# An Antibody Interface on the Loops of Pseudoazurin

A histidine preceded by two consecutive prolines marked the site that this antibody Fv addressed on pseudoazurin, a bacterial electron-transfer protein. Around it lay loops bearing both hydrophobic and charged side chains.

Target sequence: MKKSLFALLLTASVSAFAANYEVKMLNNGAEGGMVFEPGFVKAAVGDTVTFKPTHKGHWVQSKAVPEGVEGFLSEEDKEFTLKLTKEGVYVYTCPPHRLMNMSGVIQAGKAVNKAQAQAAVEEMEKRAMQNKGRLKKYLEQVK

Starting design: VH: QVQLVQSGAEVKKPGASVKVSCKAFGYTFTDYYIHWVRQAPGQGLEWVGWIEPENGFTNYAQKFQGRVTMTRDTSISTAYMELSRLRSDDTAVYYCARLPSWRLKSAIWGQGTMVTVSS VL: DIQMTQSPSSVSASVGDRVTIACRASESVYNKLNWYQQRPGKAPQLLIYAANKLKSGVPSRFSGSGSGTDFTLTINSLQPEDFATYYCQQGLEDPITFGGGTKLEIK

Here is the predicted structure of the unmutated complex.
Amino acid sequence: MKKSLFALLLTASVSAFAANYEVKMLNNGAEGGMVFEPGFVKAAVGDTVTFKPTHKGHWVQSKAVPEGVEGFLSEEDKEFTLKLTKEGVYVYTCPPHRLMNMSGVIQAGKAVNKAQAQAAVEEMEKRAMQNKGRLKKYLEQVK
Amino acid sequence: QVQLVQSGAEVKKPGASVKVSCKAFGYTFTDYYIHWVRQAPGQGLEWVGWIEPENGFTNYAQKFQGRVTMTRDTSISTAYMELSRLRSDDTAVYYCARLPSWRLKSAIWGQGTMVTVSS
Amino acid sequence: DIQMTQSPSSVSASVGDRVTIACRASESVYNKLNWYQQRPGKAPQLLIYAANKLKSGVPSRFSGSGSGTDFTLTINSLQPEDFATYYCQQGLEDPITFGGGTKLEIK
């Protein structure tokens, strides 16, 4: 009857809530100094990632984003929430700690720009003076 | 009055080392990076690196890695830059500076320290 | 590394002239671009931060514009004290990099 069809339509509209993933910005963590925890996030398009200023002196700058996504740069010591508007791999760093490899990877859906993200990770790893290989290991988790 | 005061000019031979000091006045020394920037005669500005005085962390430009050491003594609000294995092309004025950031809408430069490397 | 390209390398001008100086970054630095003035024998002094914000005490004849990769410093109605060298500097990421400088000389 008509009541059953309305119930199905209402259930379909519940998808307005996206998942939120929290990433801490730390001076020291399980993987060493100057670290984002977790360093790799697997998410879906429409989800958000919130960067928590757990320790002072940190913010977030994009180094690679999917085609059509604007690069991002957050404010020092402020909570920053990134909405994942397109499929692909997002690579980011903390600018003052770039050479300490304070960096991370987000995968939203399919890794449609993996080659571009890999090029960015390779350049960042080449420049890293501490925590070498950290960002490469995060990229290896991209499937 | 906020200022950075540097040690005096140095004349060195190739292969020697030089250590330049930079004393901070009028602000909390541990709150801001100290950058080091050099300028060869008639040339532009070249970043050498920074030190974070609170924890002693440093970051150096690639060309100075292995030859430069930056340190600080927080008890006297003083940063140091030591450059070893000097060459004639290290002849420059060396500045310490507190550069603009998200929370800092100003820049403070030391007066500069001339380092001359000649036989 | 972000390379900063400054042009022209020198310019001759007269008191009262308008001068523009260009600075191009090899990749976006957003608004994290600073301009410095350096007089002979002196340390650099900040004129403009965040691309277009005048540092306190800097005369209003100085202005900055641009974002991303392309930036301009403009000096309206040059004064005798403005003959100096000007540098742009990106403050986005390490290594910090400067433009090659623009020497402004009296004609």

All structures and binding effects described here were predicted by computation, and none was measured. Residues are numbered sequentially along each chain rather than by an antibody convention. Each step was made on the best design so far and compared with it.

## The contacts around the proline-rich loop

In step 1, the heavy-chain Tyr33Leu + Asn59Tyr variant was predicted to be a weaker binder than the starting design. Tyr33 had rested against target Pro96, and Asn59 against target Leu99. The variant could not be placed reliably on the target, so its contacts were unknown. Either the lost ring at 33 or the added bulk at 59 could have disturbed the fit, and neither substitution was kept.

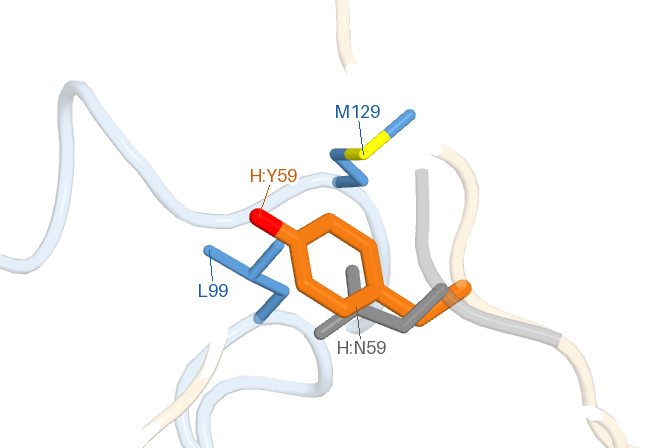
Heavy-chain Asn59Tyr beside target Leu99 and Met129, with the old side chain in gray, the new one in orange and target residues in blue. Throughout, dashed lines are the polar contacts of just the one model drawn; a bond that most other predictions lack is treated as absent in the text.

Step 2 made light-chain Leu92Gln, after which predicted affinity was reduced. Leu92, in CDR-L3, had lain against target Gln61 and Leu73, whereas the glutamine variant gave no dependable arrangement. A polar amide was probably a poor substitute for hydrocarbon beside the target's leucine, and Leu92 stayed.

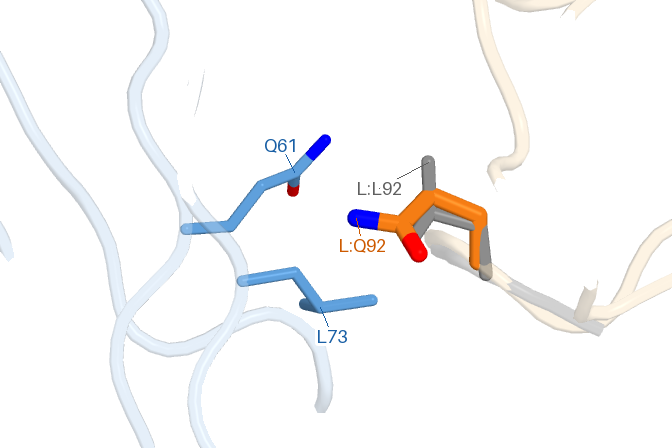
Light-chain Leu92Gln, laid onto the earlier design's pose, with target Gln61 and Leu73.

Step 3 examined light-chain Asp94Ser, and the prediction was greatly enhanced binding. The aspartate, also in CDR-L3, had hydrogen-bonded to target Arg98 through its backbone. Serine kept that bond, paired its backbone with that of target Pro95, hydrogen-bonded to the backbone of target Pro96 and touched target Leu99. Its small, neutral side chain plausibly let the two loops approach closely, since a hydroxyl can donate a hydrogen bond where a carboxylate cannot.

Elsewhere, heavy-chain Glu52 gained a hydrogen bond to target His97, light-chain Glu27 formed a salt bridge with target Lys63, and light-chain Pro95 met target Leu99. Heavy-chain Gln65 and Arg103 lost their contacts with target Met129 and Asp77, respectively. This variant became the best design so far.

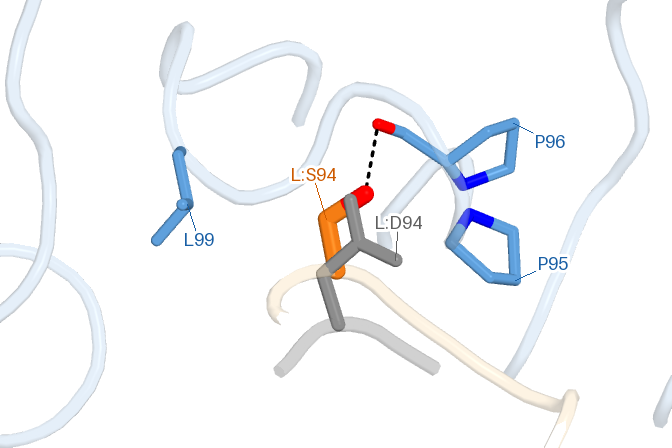
Light-chain Asp94Ser with target Pro95, Pro96 and Leu99.

When the binder took on light-chain Ser94Tyr in step 4, its modelled engagement was severely impaired. Serine had fitted closely against the target loop from Pro95 to Leu99, and no trustworthy complex emerged with tyrosine. Although tyrosine also carries a hydroxyl, it holds it beyond a large ring, which probably could not fit here. Serine was retained.

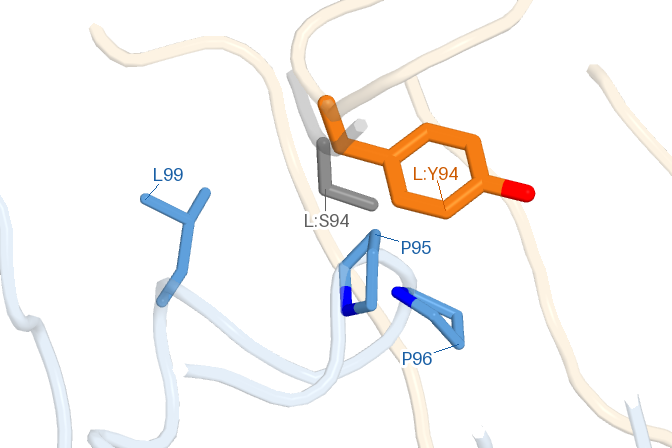
Light-chain Ser94Tyr beside target Pro95, Pro96 and Leu99.

## The light-chain hydrophobic patch and CDR-H2

In step 5, heavy-chain Asn55Gln + light-chain Leu92His left the antibody a much weaker predicted binder. Asn55, in CDR-H2, had only grazed target Asn27 and Met34, while Leu92 had covered target Gln61 and Leu73. The new contacts could not be established. Step 2 made the loss of leucine a reasonable suspect, but the two effects were not separated, and both substitutions were dropped.

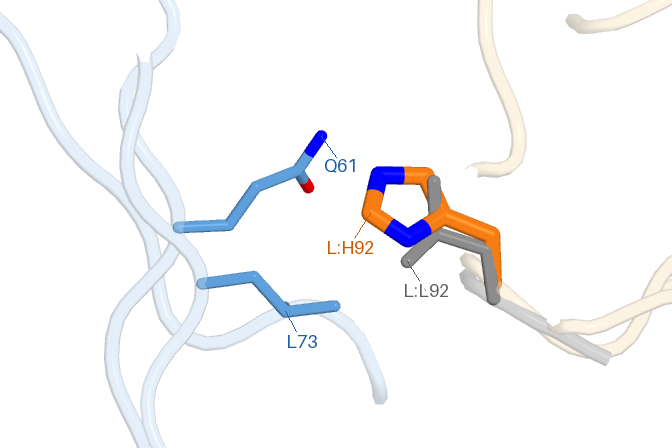
Light-chain Leu92His, superimposed on the earlier design's pose, with target Gln61 and Leu73.

The light-chain Tyr30Phe + Leu92Lys variant of step 6 was computed to bind far more weakly than the best design so far. Tyr30, in CDR-L1, and Leu92 had both leaned on target Leu73, and the variant had no well-defined position. Phenylalanine removed a hydroxyl, while lysine brought a charge to a hydrophobic contact. The latter seemed the harsher change, though neither was tested alone. The pair was set aside.

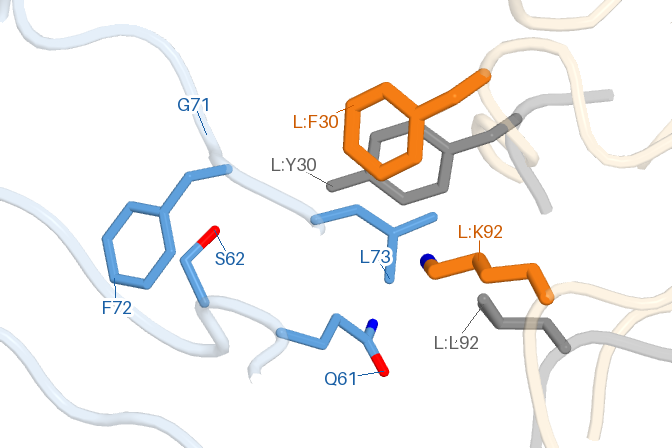
Light-chain Tyr30Phe + Leu92Lys with target Gln61, Ser62, Gly71, Phe72 and Leu73.

After heavy-chain Glu52Arg in step 7, expected affinity was lower. The CDR-H2 glutamate had hydrogen-bonded to target His97, whereas arginine reached the backbone of target Lys56. Heavy-chain Tyr33 came away from target Pro96, heavy-chain Phe57 exchanged target Met100 for Asn27, and heavy-chain Gln65 regained target Met129. The longer, oppositely charged side chain apparently rearranged its surroundings without repaying the losses, so glutamate stayed.

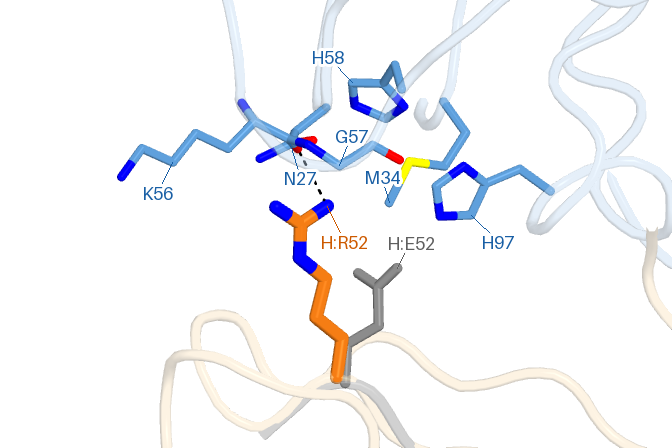
Heavy-chain Glu52Arg among target residues including Asn27, Met34, Lys56 and His97.

Step 8 tested light-chain Leu92Val, which was predicted to reduce binding sharply. Leucine's contacts with target Gln61 and Leu73 gave way to an uncertain placement, and valine was not kept. Because valine is also hydrophobic, polarity alone could not explain the results at this position. Leucine's greater reach and its shape probably mattered too.

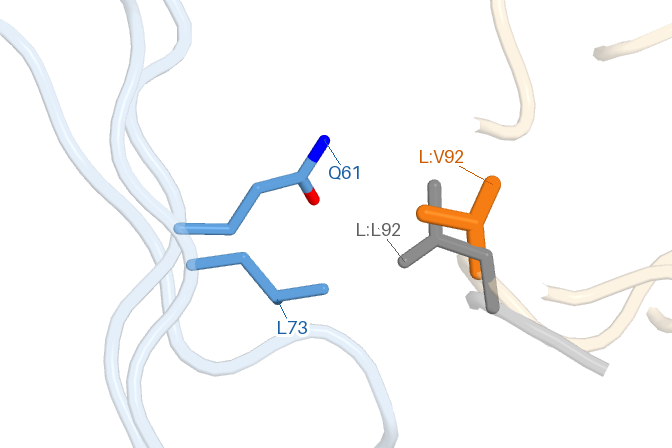
Light-chain Leu92Val, overlaid on the earlier design's pose, with target Gln61 and Leu73.

## The acidic loop and the heavy-chain surface

With heavy-chain Arg103His in step 9, engagement was expected to be greatly impaired. Arg103, in CDR-H3, had formed a salt bridge with target Glu76, and the histidine variant yielded no reliable complex. Shorter and mostly uncharged at neutral pH, histidine was presumably ill suited to the target's acidic run of Glu75, Glu76 and Asp77. Arginine remained.

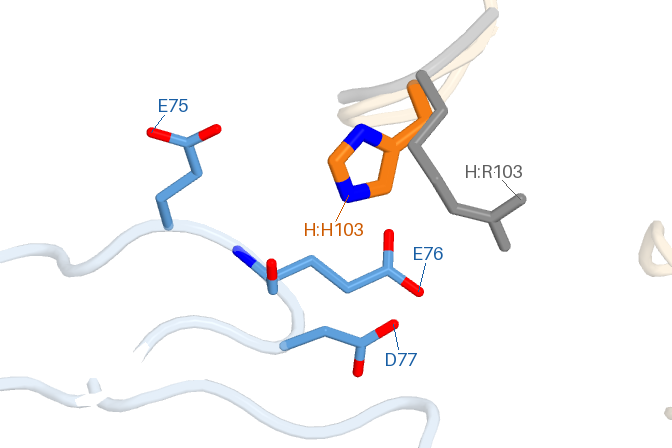
Heavy-chain Arg103His, laid onto the earlier design's pose, with target Glu75, Glu76 and Asp77.

In step 10, heavy-chain Tyr33Leu alone left a weaker binder in the prediction. The CDR-H1 tyrosine had rested on target Pro96 and hydrogen-bonded to target His97. Leucine made no lasting contact, and heavy-chain Glu52 also lost its bond to that histidine. Leucine seemed to lack both the reach and the polar tip that served this spot, and it was discarded.

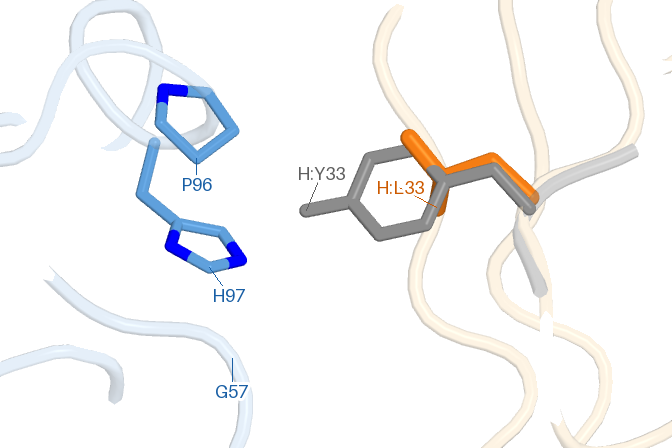
Heavy-chain Tyr33Leu with target Gly57, Pro96 and His97.

The heavy-chain Phe57Leu + Trp102Glu variant of step 11 was a weaker modelled binder than the best design so far. Leucine at 57, in CDR-H2, preserved the contacts with target Met34 and Met100. In CDR-H3, Trp102 had spread across target Trp59 and Leu73 through Glu76, but glutamate merely brushed Glu76. Heavy-chain Tyr33 also lost its bond to target His97. Lost packing and repulsion between acids offered a likely explanation, although a cost at 57 could not be excluded. Neither substitution was carried forward.

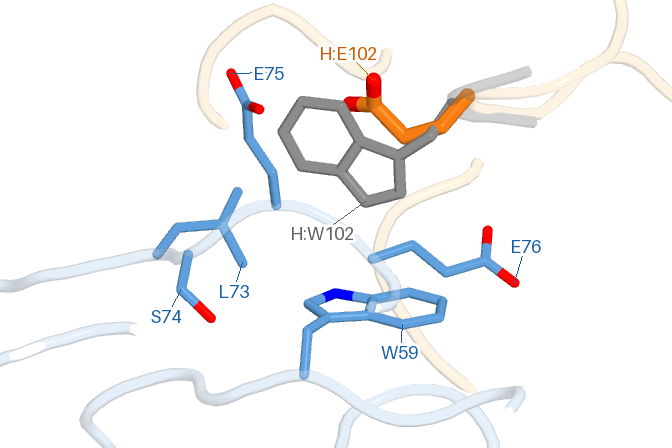
Heavy-chain Trp102Glu with target Trp59, Leu73, Ser74, Glu75 and Glu76.

Step 12 combined heavy-chain Asn55Leu + light-chain Gly91Ser, and predicted affinity improved. Where Asn55 had skimmed target Asn27 and Met34, leucine settled against Asn27. Position 91, in CDR-L3, had no persistent target contact before or after. In the heavy chain, Phe57 gained target Gly33, and the Trp102 backbone bonded to target Glu76, while Arg103 came near the like charge of target Lys56. Heavy-chain Tyr33, Glu52 and Trp102 lost contacts with target Pro96, His97 and Leu73, respectively.

Closer packing at 55 or an indirect effect of serine on loop shape might have outweighed those losses. The two substitutions were carried forward together, with neither credited alone.

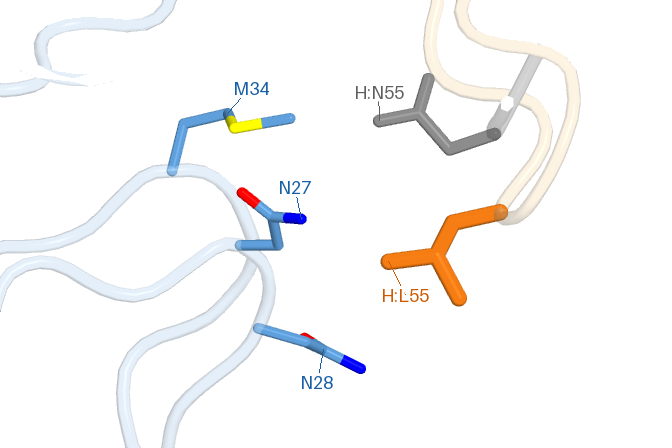
Heavy-chain Asn55Leu beside target Asn27, Asn28 and Met34.

Step 13 looked at heavy-chain Trp102Arg, and the predicted result was enhanced binding. Tryptophan had by then lain against target Glu76 and Lys78. Arginine kept the backbone hydrogen bond to target Glu76, lay along Glu75 and Glu76, and added a salt bridge with Glu75. Heavy-chain Arg103 also ceased to touch target Lys56. A long, positive side chain appeared to supply both packing and charge complementarity, consistent with the poorer result of the glutamate-containing pair in step 11. The substitution was kept.

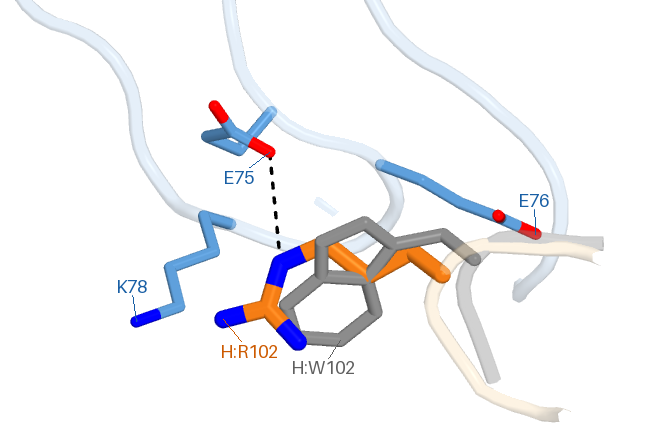
Heavy-chain Trp102Arg with target Glu75, Glu76 and Lys78.

## The side chains facing target Pro96

When the binder acquired light-chain Ser94Ala in step 14, its computed engagement was strongly impaired. Alanine still touched target Leu99, but serine's hydrogen bonds with target Pro95, Pro96 and Arg98 disappeared, as did its packing against Pro96. Since alanine lacks only the hydroxyl, small size was evidently insufficient. The hydroxyl probably held the loop where its backbone could bond as well, and serine stayed.

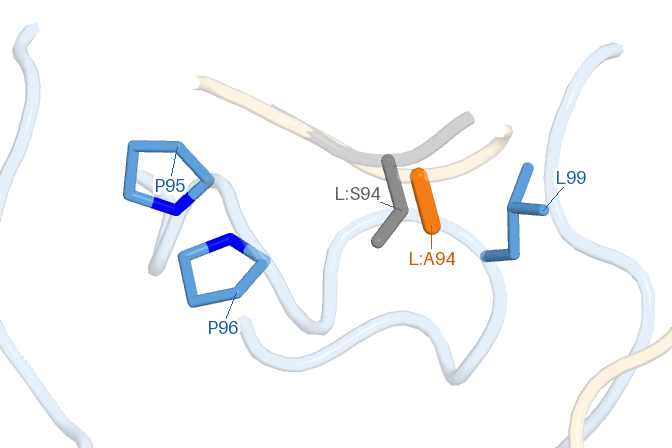
Light-chain Ser94Ala with target Pro95, Pro96 and Leu99.

In step 15, heavy-chain Ser101Val made the antibody a weaker predicted binder. This CDR-H3 serine had made only glancing contact with target Glu76, and valine had no consistent partner, although light-chain Glu93 gained a salt bridge with target Lys63. These contacts did not readily explain the decline. Valine was not adopted.

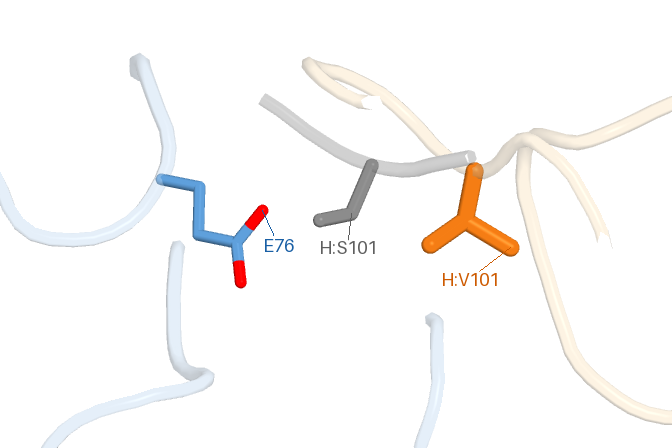
Heavy-chain Ser101Val beside target Glu76.

The heavy-chain Tyr33Trp variant of step 16 was predicted to be a far weaker binder than the best design so far. Tryptophan pressed against target Pro96 and His97 but lacked tyrosine's hydrogen bond to the histidine. Together with step 10, this suggested that neither aliphatic nor larger aromatic bulk could replace a well-placed phenol. Tyrosine was retained.

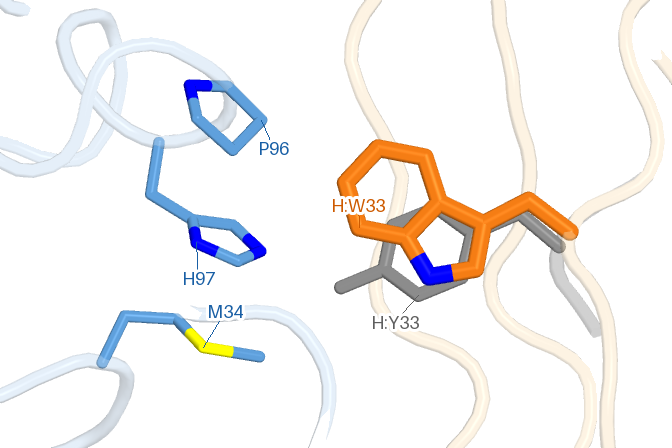
Heavy-chain Tyr33Trp with target Met34, Pro96 and His97.

## The interface as a whole

The best design overall was that of step 13, which was predicted to bind far better than the start and had a confidently modelled interface. It carried heavy-chain Asn55Leu + Trp102Arg and light-chain Gly91Ser + Asp94Ser.

Final design: VH: QVQLVQSGAEVKKPGASVKVSCKAFGYTFTDYYIHWVRQAPGQGLEWVGWIEPELGFTNYAQKFQGRVTMTRDTSISTAYMELSRLRSDDTAVYYCARLPSRRLKSAIWGQGTMVTVSS VL: DIQMTQSPSSVSASVGDRVTIACRASESVYNKLNWYQQRPGKAPQLLIYAANKLKSGVPSRFSGSGSGTDFTLTINSLQPEDFATYYCQQSLESPITFGGGTKLEIK

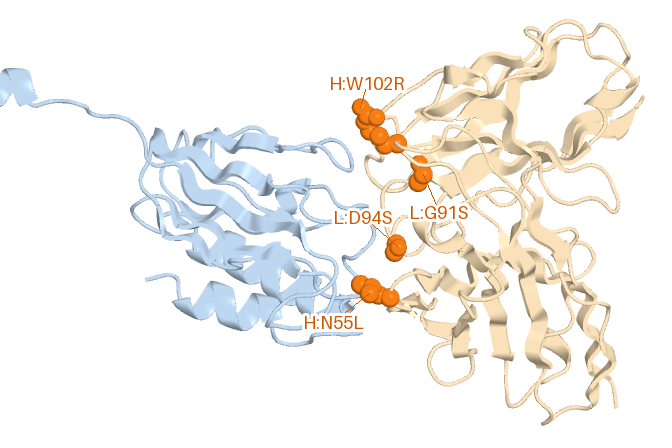
The whole final complex, with the target in pale blue, the binder in pale orange and the side chains that differ from the start as orange spheres.

At the target's proline-rich loop, the predictions favored precisely placed hydroxyls: serine at light-chain 94 against the backbone, and tyrosine at heavy-chain 33 against target His97. At the acidic loop they favored long, positive side chains, with arginines at heavy-chain 102 and 103 facing target Glu75 through Asp77. Packing completed the interface, with light-chain Leu92 and Tyr30 on target Leu73, and heavy-chain Trp50 and Phe57 on target Met100. Heavy-chain Leu55 and light-chain Ser91 were supported only as a pair.

The predictions argued against enlarging light-chain Ser94, charging it or removing its hydroxyl, and against shorter or polar replacements for light-chain Leu92. In the heavy chain they disfavored leucine or tryptophan at 33, arginine at 52, valine at 101, histidine at 103 and probably an acid at 102. The favored binder thus brought hydrogen bonds to the proline-rich loop, positive charge to the acidic loop and a close hydrophobic fit to target Leu73.